The binder covered a mixed surface on a HicB-like antitoxin domain protein from Gammaproteobacteria: a strand near the C-terminus, the largely hydrophobic helical surface beside it, and the nearby N-terminus.

Target sequence: MFNYPAVASFDEESETYEITYRDFDNVHAVAYTEDDIELEASDILHAGLDEFISGKTLIPSPSPAQPGDFIVYLPVVSCLKIALHNAILETKTKKSVLARKMNLTSAQLERLVDINQSSKIDNLEQALYLLGYNISVSVYNENNS

Starting 65-residue minibinder: GILIKEKNYSPEVIKIIELAKQRKFDELFELAKKIGVLESDGDRVIFYLKDGDKRVILSVREVKQ

Backbone model:
């Protein structure tokens, strides 16, 4: 999954919070209040990730959090779309070939990797499966870790 | 794959397990949201599901085959 550490620093001159990401040079935002930090961080992360997807660039794995970091969590569907994007690049698979195997149009396949669109998880799972990835599920009692 | 460590689950948790076996993940996540709380943990999605007076952990991640 793709949950990224972020840093929020108060800038006394502007009286705003500057939000940056360790894993991305061009992903930064401003929050006017402390309560807005998480929302602004999430919004700018989505925008930055969309640039990677449209540019067909491999999305980096999250770095470990450092002291003072907070973690920005993405929706499950977004994480699976990022995983699918990276899997297509890593396997060097043509999207047209994958779409044909799934009985999808080009537009339907593009929707699967678009984090601004809704998608069924079952379609994301099928695409990942065809590329050699599984969704692994574990169920256990909390006290039996 | 599916890893199940315990056997005496509630009907709702049993339904989660059956949906996973059938690879019906949209229904799985919808049910998990109704009976549990989502808390993500690094490289996986974690739900804490209520099962009587205990909590059951549902952990989901993508892995290479």
């Amino acid at each position: 999954m793709f949950n990224y550490p972020a840093v929020a620093s108060f800038d006394e001159e502007s009286e705003t919070y500057e939000i940056t990401y360790r894993d991305f040079d061009n992903v930064h935002a401003v929050a006017y209040t402390e309560d807005d930090i998480e929302l602004e961080a999430s919004d700018i992360l989505h925008a930055g990730l969309d640039e990677f997807i449209s540019g067909k660039t491999l999305i980096p794995s999250p770095s470990p959090a450092q002291p003072g970091d907070f973690i920005v969590y993405l929706p499950v569907v977004s994480c699976l779309k990022i995983a699918l994007h990276n899997a297509i690049l890593e396997t060097k698979t043509k999207k047209s070939v994958l779409a044909r195997k799934m009985n999808l149009t080009s537009a339907q396949l593009e929707r699967l990797v678009d984090i601004n669109q809704s998608s069924k998880i079952d379609n994301l799972e099928q695409a990942l499966y065809l590329l050699g990835y599984n969704i692994s599920v574990s169920v256990y009692n909390e006290n039996n870790s | 794959g599916i890893l199940i460590k315990e056997k005496n689950y509630s009907p709702e948790v049993i339904k989660i397990i059956e949906l996973a076996k059938q690879r019906k993940f949209d229904e799985l996540f919808e049910l998990a949201k109704k009976i549990g709380v989502l808390e993500s943990d690094g490289d996986r999605v974690i739900f804490y599901l209520k099962d009587g007076d205990k909590r059951v952990i549902l952990s989901v991640r993508e892995v290479k085959q």

All structures here were computer models, and every effect on binding was predicted from them, not measured.

At the start, the binder's third strand paired with target N134 to E142, while binder F25, D26 and F29 in helix 2 gathered around target I121. Each mutant was made from the template, meaning the best design so far. Residues belong to the binder unless marked as the target's.

## Mutant 1: I2K, S40I

This pair was predicted to weaken binding greatly. Loop residue I2 had only grazed target V137, whereas S40 in strand 1 had hydrogen-bonded to target N3 and rested against target Y73. Isoleucine cannot make that side-chain bond, but the mutant had no reliable pose, and either mutation could have been responsible.

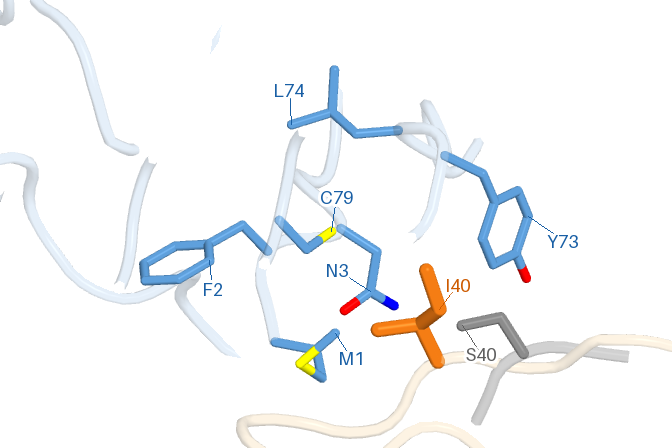
S40I near target N3 and Y73, with the old side chain gray, the new one orange and target residues blue. These views use one predicted model apiece and draw its polar contacts as dashes; the description keeps to bonds found in a majority of the models.

## Mutant 2: Y9I, V13I, D26M

The result was a far poorer predicted binder that could not be placed with confidence. Y9 had packed against target V139, which V13 just brushed. D26 had hydrogen-bonded to the backbone of target I121 and D122, so methionine may have removed a polar anchor.

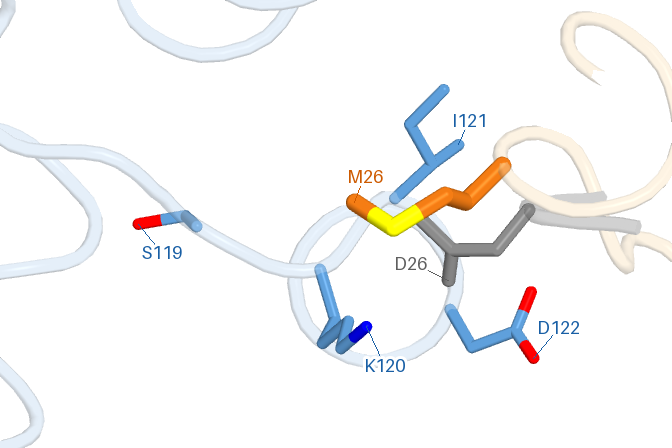
D26M laid onto the template's pose, beside target K120, I121 and D122.

## Mutant 3: D26F, G42S, R44L

Predicted binding again weakened sharply, leaving the pose uncertain. G42 and R44 had scarcely reached the target's N-terminus. That made D26F the likeliest suspect, since phenylalanine cannot accept hydrogen bonds as aspartate does.

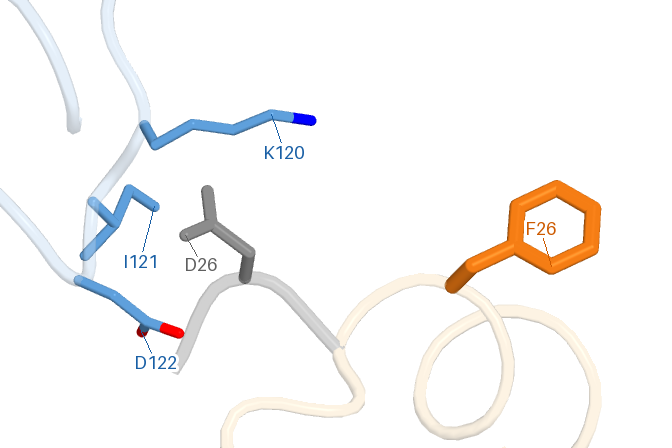
D26F laid onto the template's pose, with target K120, I121 and D122.

## Mutant 4: V63I

This single mutation gave a much poorer predicted binder. V63 in strand 3 had paired with the backbone of target N134 and leaned on target S136. Those contacts did not explain why one extra carbon left no dependable pose.

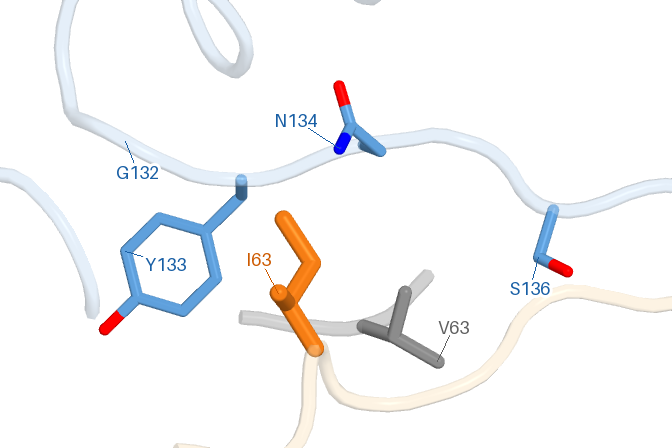
V63I laid onto the template's pose, next to target N134 and S136.

## Mutant 5: E6D, V13S, S59E

Predicted binding stayed about the same. The shorter D6 exchanged a hydrogen bond to target N144 for one to the backbone of target N141, and S13 gave up a marginal contact. E59 kept its strand pairing and added a hydrogen bond to target Y140. With no net gain, the template was retained.

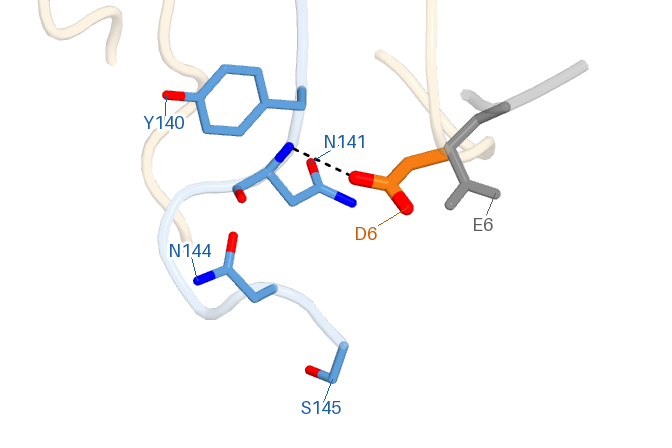
E6D near target N141 and N144.

## Mutant 6: F29I

F29I was predicted to weaken binding severely. The ring had packed against target V76 and I121, bridging two helices. A smaller, branched side chain might have filled that space less well, though there was no trustworthy pose to check.

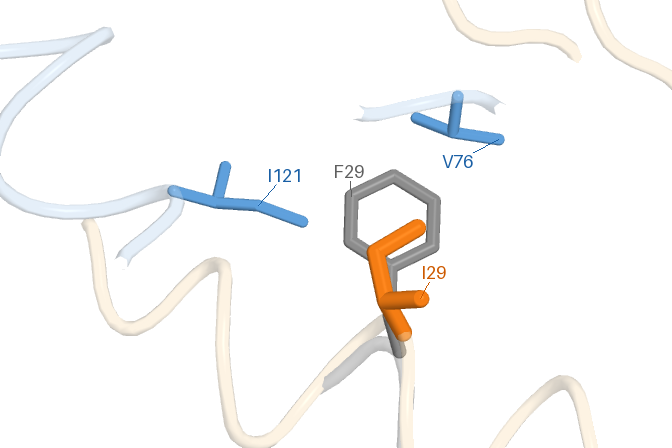
F29I with target V76 and I121.

## Mutant 7: E62V

E62V made a better predicted binder. In strand 3, glutamate had touched target A83 and hydrogen-bonded to the backbone of target M1. Valine instead nestled against target A83, L128 and Y133, suggesting that this hydrophobic pocket suited a nonpolar side chain better than a charge. Although K5, E6 and Y9 lost contacts, this became the template.

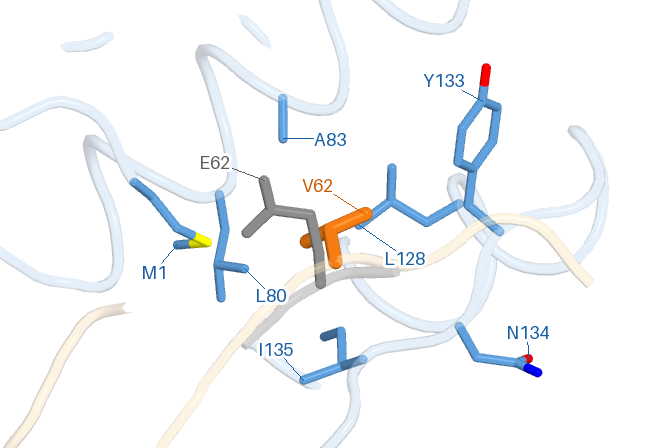
E62V among target M1, A83, L128 and Y133.

## Mutant 8: G1M, F29I, V45I

Together these left predicted binding essentially unchanged and were not kept. The binder's new M1 made a backbone bond with target V137, I29 still reached target V76 and I121, and I45 added packing against target V76. F29I was thus tolerated here, perhaps because V62 or the accompanying mutations steadied the interface.

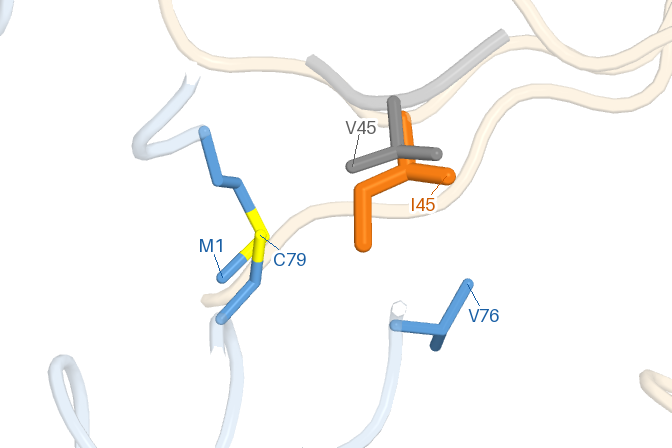
V45I near target M1, V76 and C79.

## Mutant 9: I17F, R61I, V63I

This mutant was neither a better nor a poorer predicted binder, so the template stood. F17 met target V139 as isoleucine had, and I61 and I63 preserved backbone pairing with target S136 and N134. The earlier penalty for V63I apparently depended on the surrounding sequence.

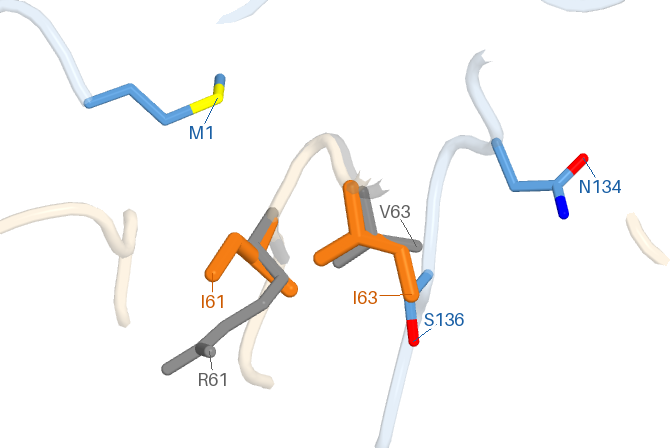
V63I and R61I with target M1, N134 and S136.

## Mutant 10: S40F, F47M, I57F

The combination was predicted to weaken binding. F40 traded target N3 for target Y73 and V76, and F57 added target N141 to its neighbors. In strand 2, however, M47 lost the ring's contact with target V76, which may have helped outweigh those gains.

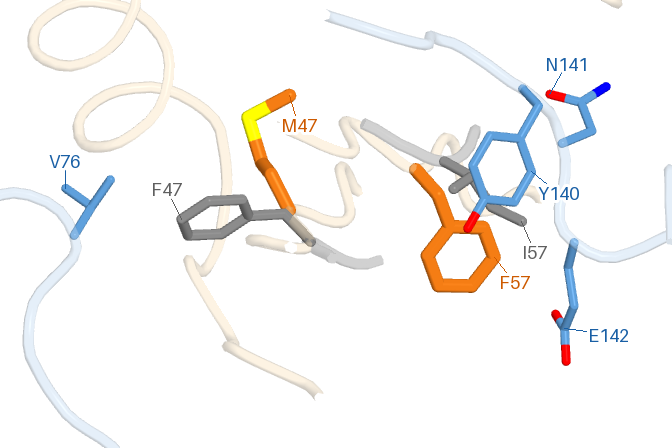
I57F and F47M with target V76, Y140, N141 and E142.

## Mutant 11: E39M, F47I, I57N

These also produced a poorer predicted binder. Position 39 remained at the fringe of target Y73, while N57 kept its contacts and gained a hydrogen bond to target E142. Like methionine, I47 lost hold of target V76, hinting that phenylalanine's shape mattered, although both mutants also replaced I57.

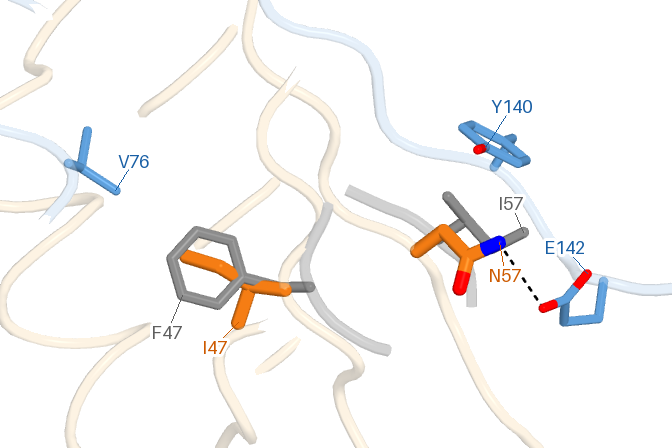
I57N and F47I with target V76, Y140 and E142.

## Mutant 12: V62D

Aspartate here was predicted to weaken binding. Valine's packing against target A83, L128 and Y133 gave way to glancing contacts. Both acidic residues had now fared worse than valine in single-mutation comparisons, probably because a carboxylate is costly to bury among nonpolar groups.

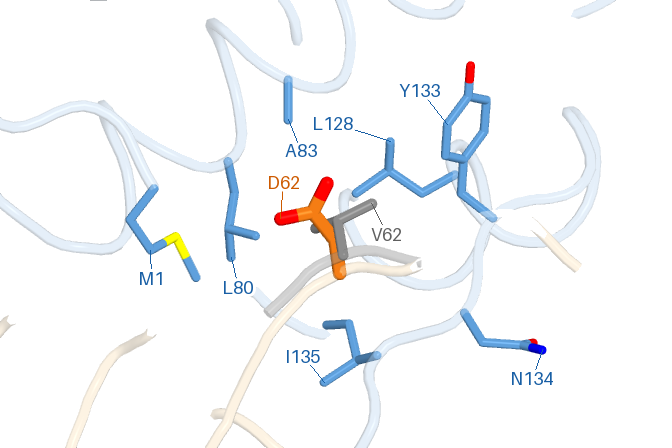
V62D among target A83, L128, Y133 and I135.

## Mutant 13: D26M, S40Y, S59V

This was a poorer predicted binder than the template. Y40 gained a hydrogen bond to the backbone of target L74, and V59 packed against target Y140. M26, though, lost aspartate's packing on target K120 and I121 and its bond to the latter's backbone. That loss was a plausible cause, but bulk at position 40 had also accompanied earlier setbacks.

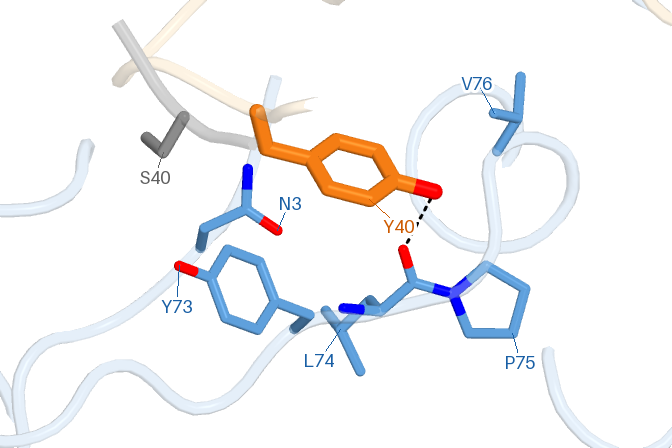
S40Y near target N3, Y73 and L74.

## Mutant 14: A20V, L38Q

The pair was predicted to strengthen binding. In helix 1, A20 had hardly reached target V137, whereas the larger valine covered both V137 and V139 on the target strand. Q38 in strand 1 stayed against target Y73 and added a hydrogen bond to the backbone of target L74. Either could have helped, and both entered the template.

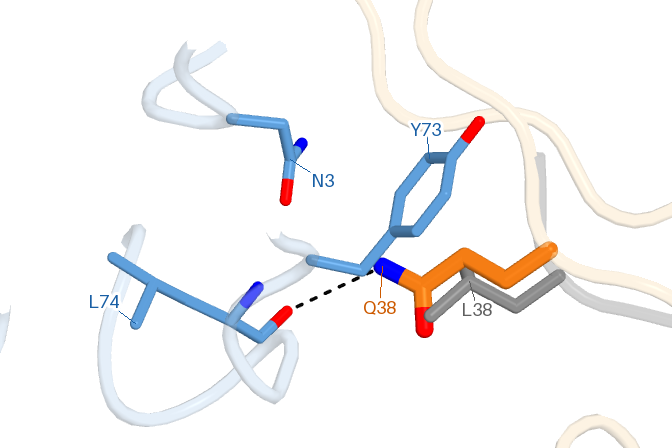
L38Q beside target N3, Y73 and L74.

## Mutant 15: Y9S, R23Y, R61Y

A poorer predicted binder resulted. In the loops, S9 lost tyrosine's hydrogen bond to target N141, and Y23 gave up arginine's salt bridge with target E125. New packing between Y61 and target S136 seemingly could not offset those polar losses.

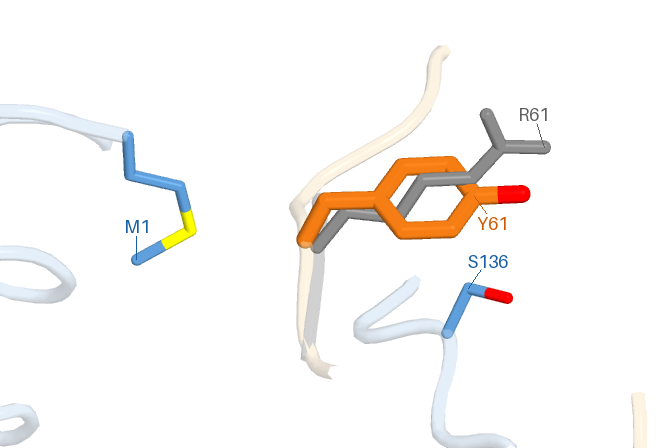
R61Y with target M1 and S136.

## Mutant 16: G1S, V45S, L49I

These three gave a better predicted binder and were carried forward. S45 in strand 2 replaced packing against target M1 with a hydrogen bond to its backbone, while V60 picked up packing on that methionine. S1 kept a backbone bond to target V137 but lost one to target V139, and position 49 stayed off the interface. The rearrangement around target M1 may explain the gain, but V45S was not tested alone.

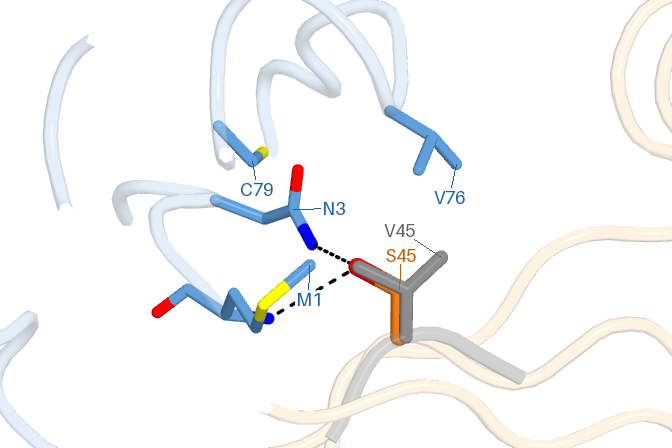
V45S near target M1, N3 and V76.

## Mutant 17: I17F, Q38M, V62E

This set was predicted to weaken binding greatly, and the binder took a different pose. M38 lost contact with target Y73, E62 left the hydrophobic pocket, and position 17 moved from target V139 to target H28 and V30. Restoring the charge at 62 probably contributed, though the other mutations may have too.

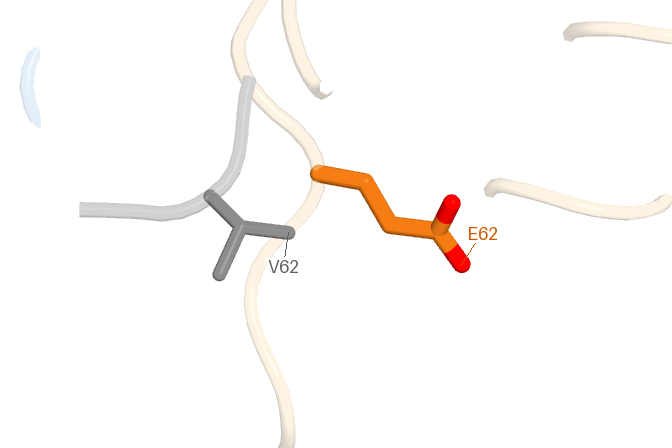
V62E, with the template laid onto the mutant's pose.

## The final design

Mutant 16 was the best overall, a far better predicted binder than the start, with a confidently modelled interface. It carried G1S, A20V, L38Q, V45S, L49I and E62V.

Final sequence: SILIKEKNYSPEVIKIIELVKQRKFDELFELAKKIGVQESDGDRSIFYIKDGDKRVILSVRVVKQ

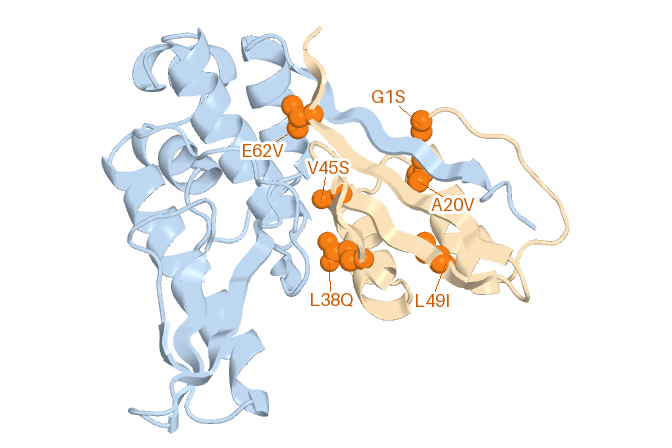
The final complex, with the target pale blue, the binder pale orange and side chains that differ from the start as orange spheres.

The predictions favored a binder strand, R55 to V63, paired along target N134 to E142 and backed by hydrophobic packing. The clearest preference was for nonpolar valine at 62, facing target A83, L128 and Y133. Around it, V20 covered target V137 and V139, while aromatic F25, F29 and F47 between them covered target I121 and V76.

At the edges, the favored designs used polar side chains: R23 against target E125, D26 at the backbone of target I121, S45 at the backbone of target M1, and Y9 at target N141. The evidence for these came only from combined mutations.

The predictions argued most directly against an acidic residue at 62, and more tentatively against hydrophobic replacements for D26, bulky residues at 40 and the loss of F47. Even the conservative F29I and V63I were risky, being tolerated only in mutants that already carried V62.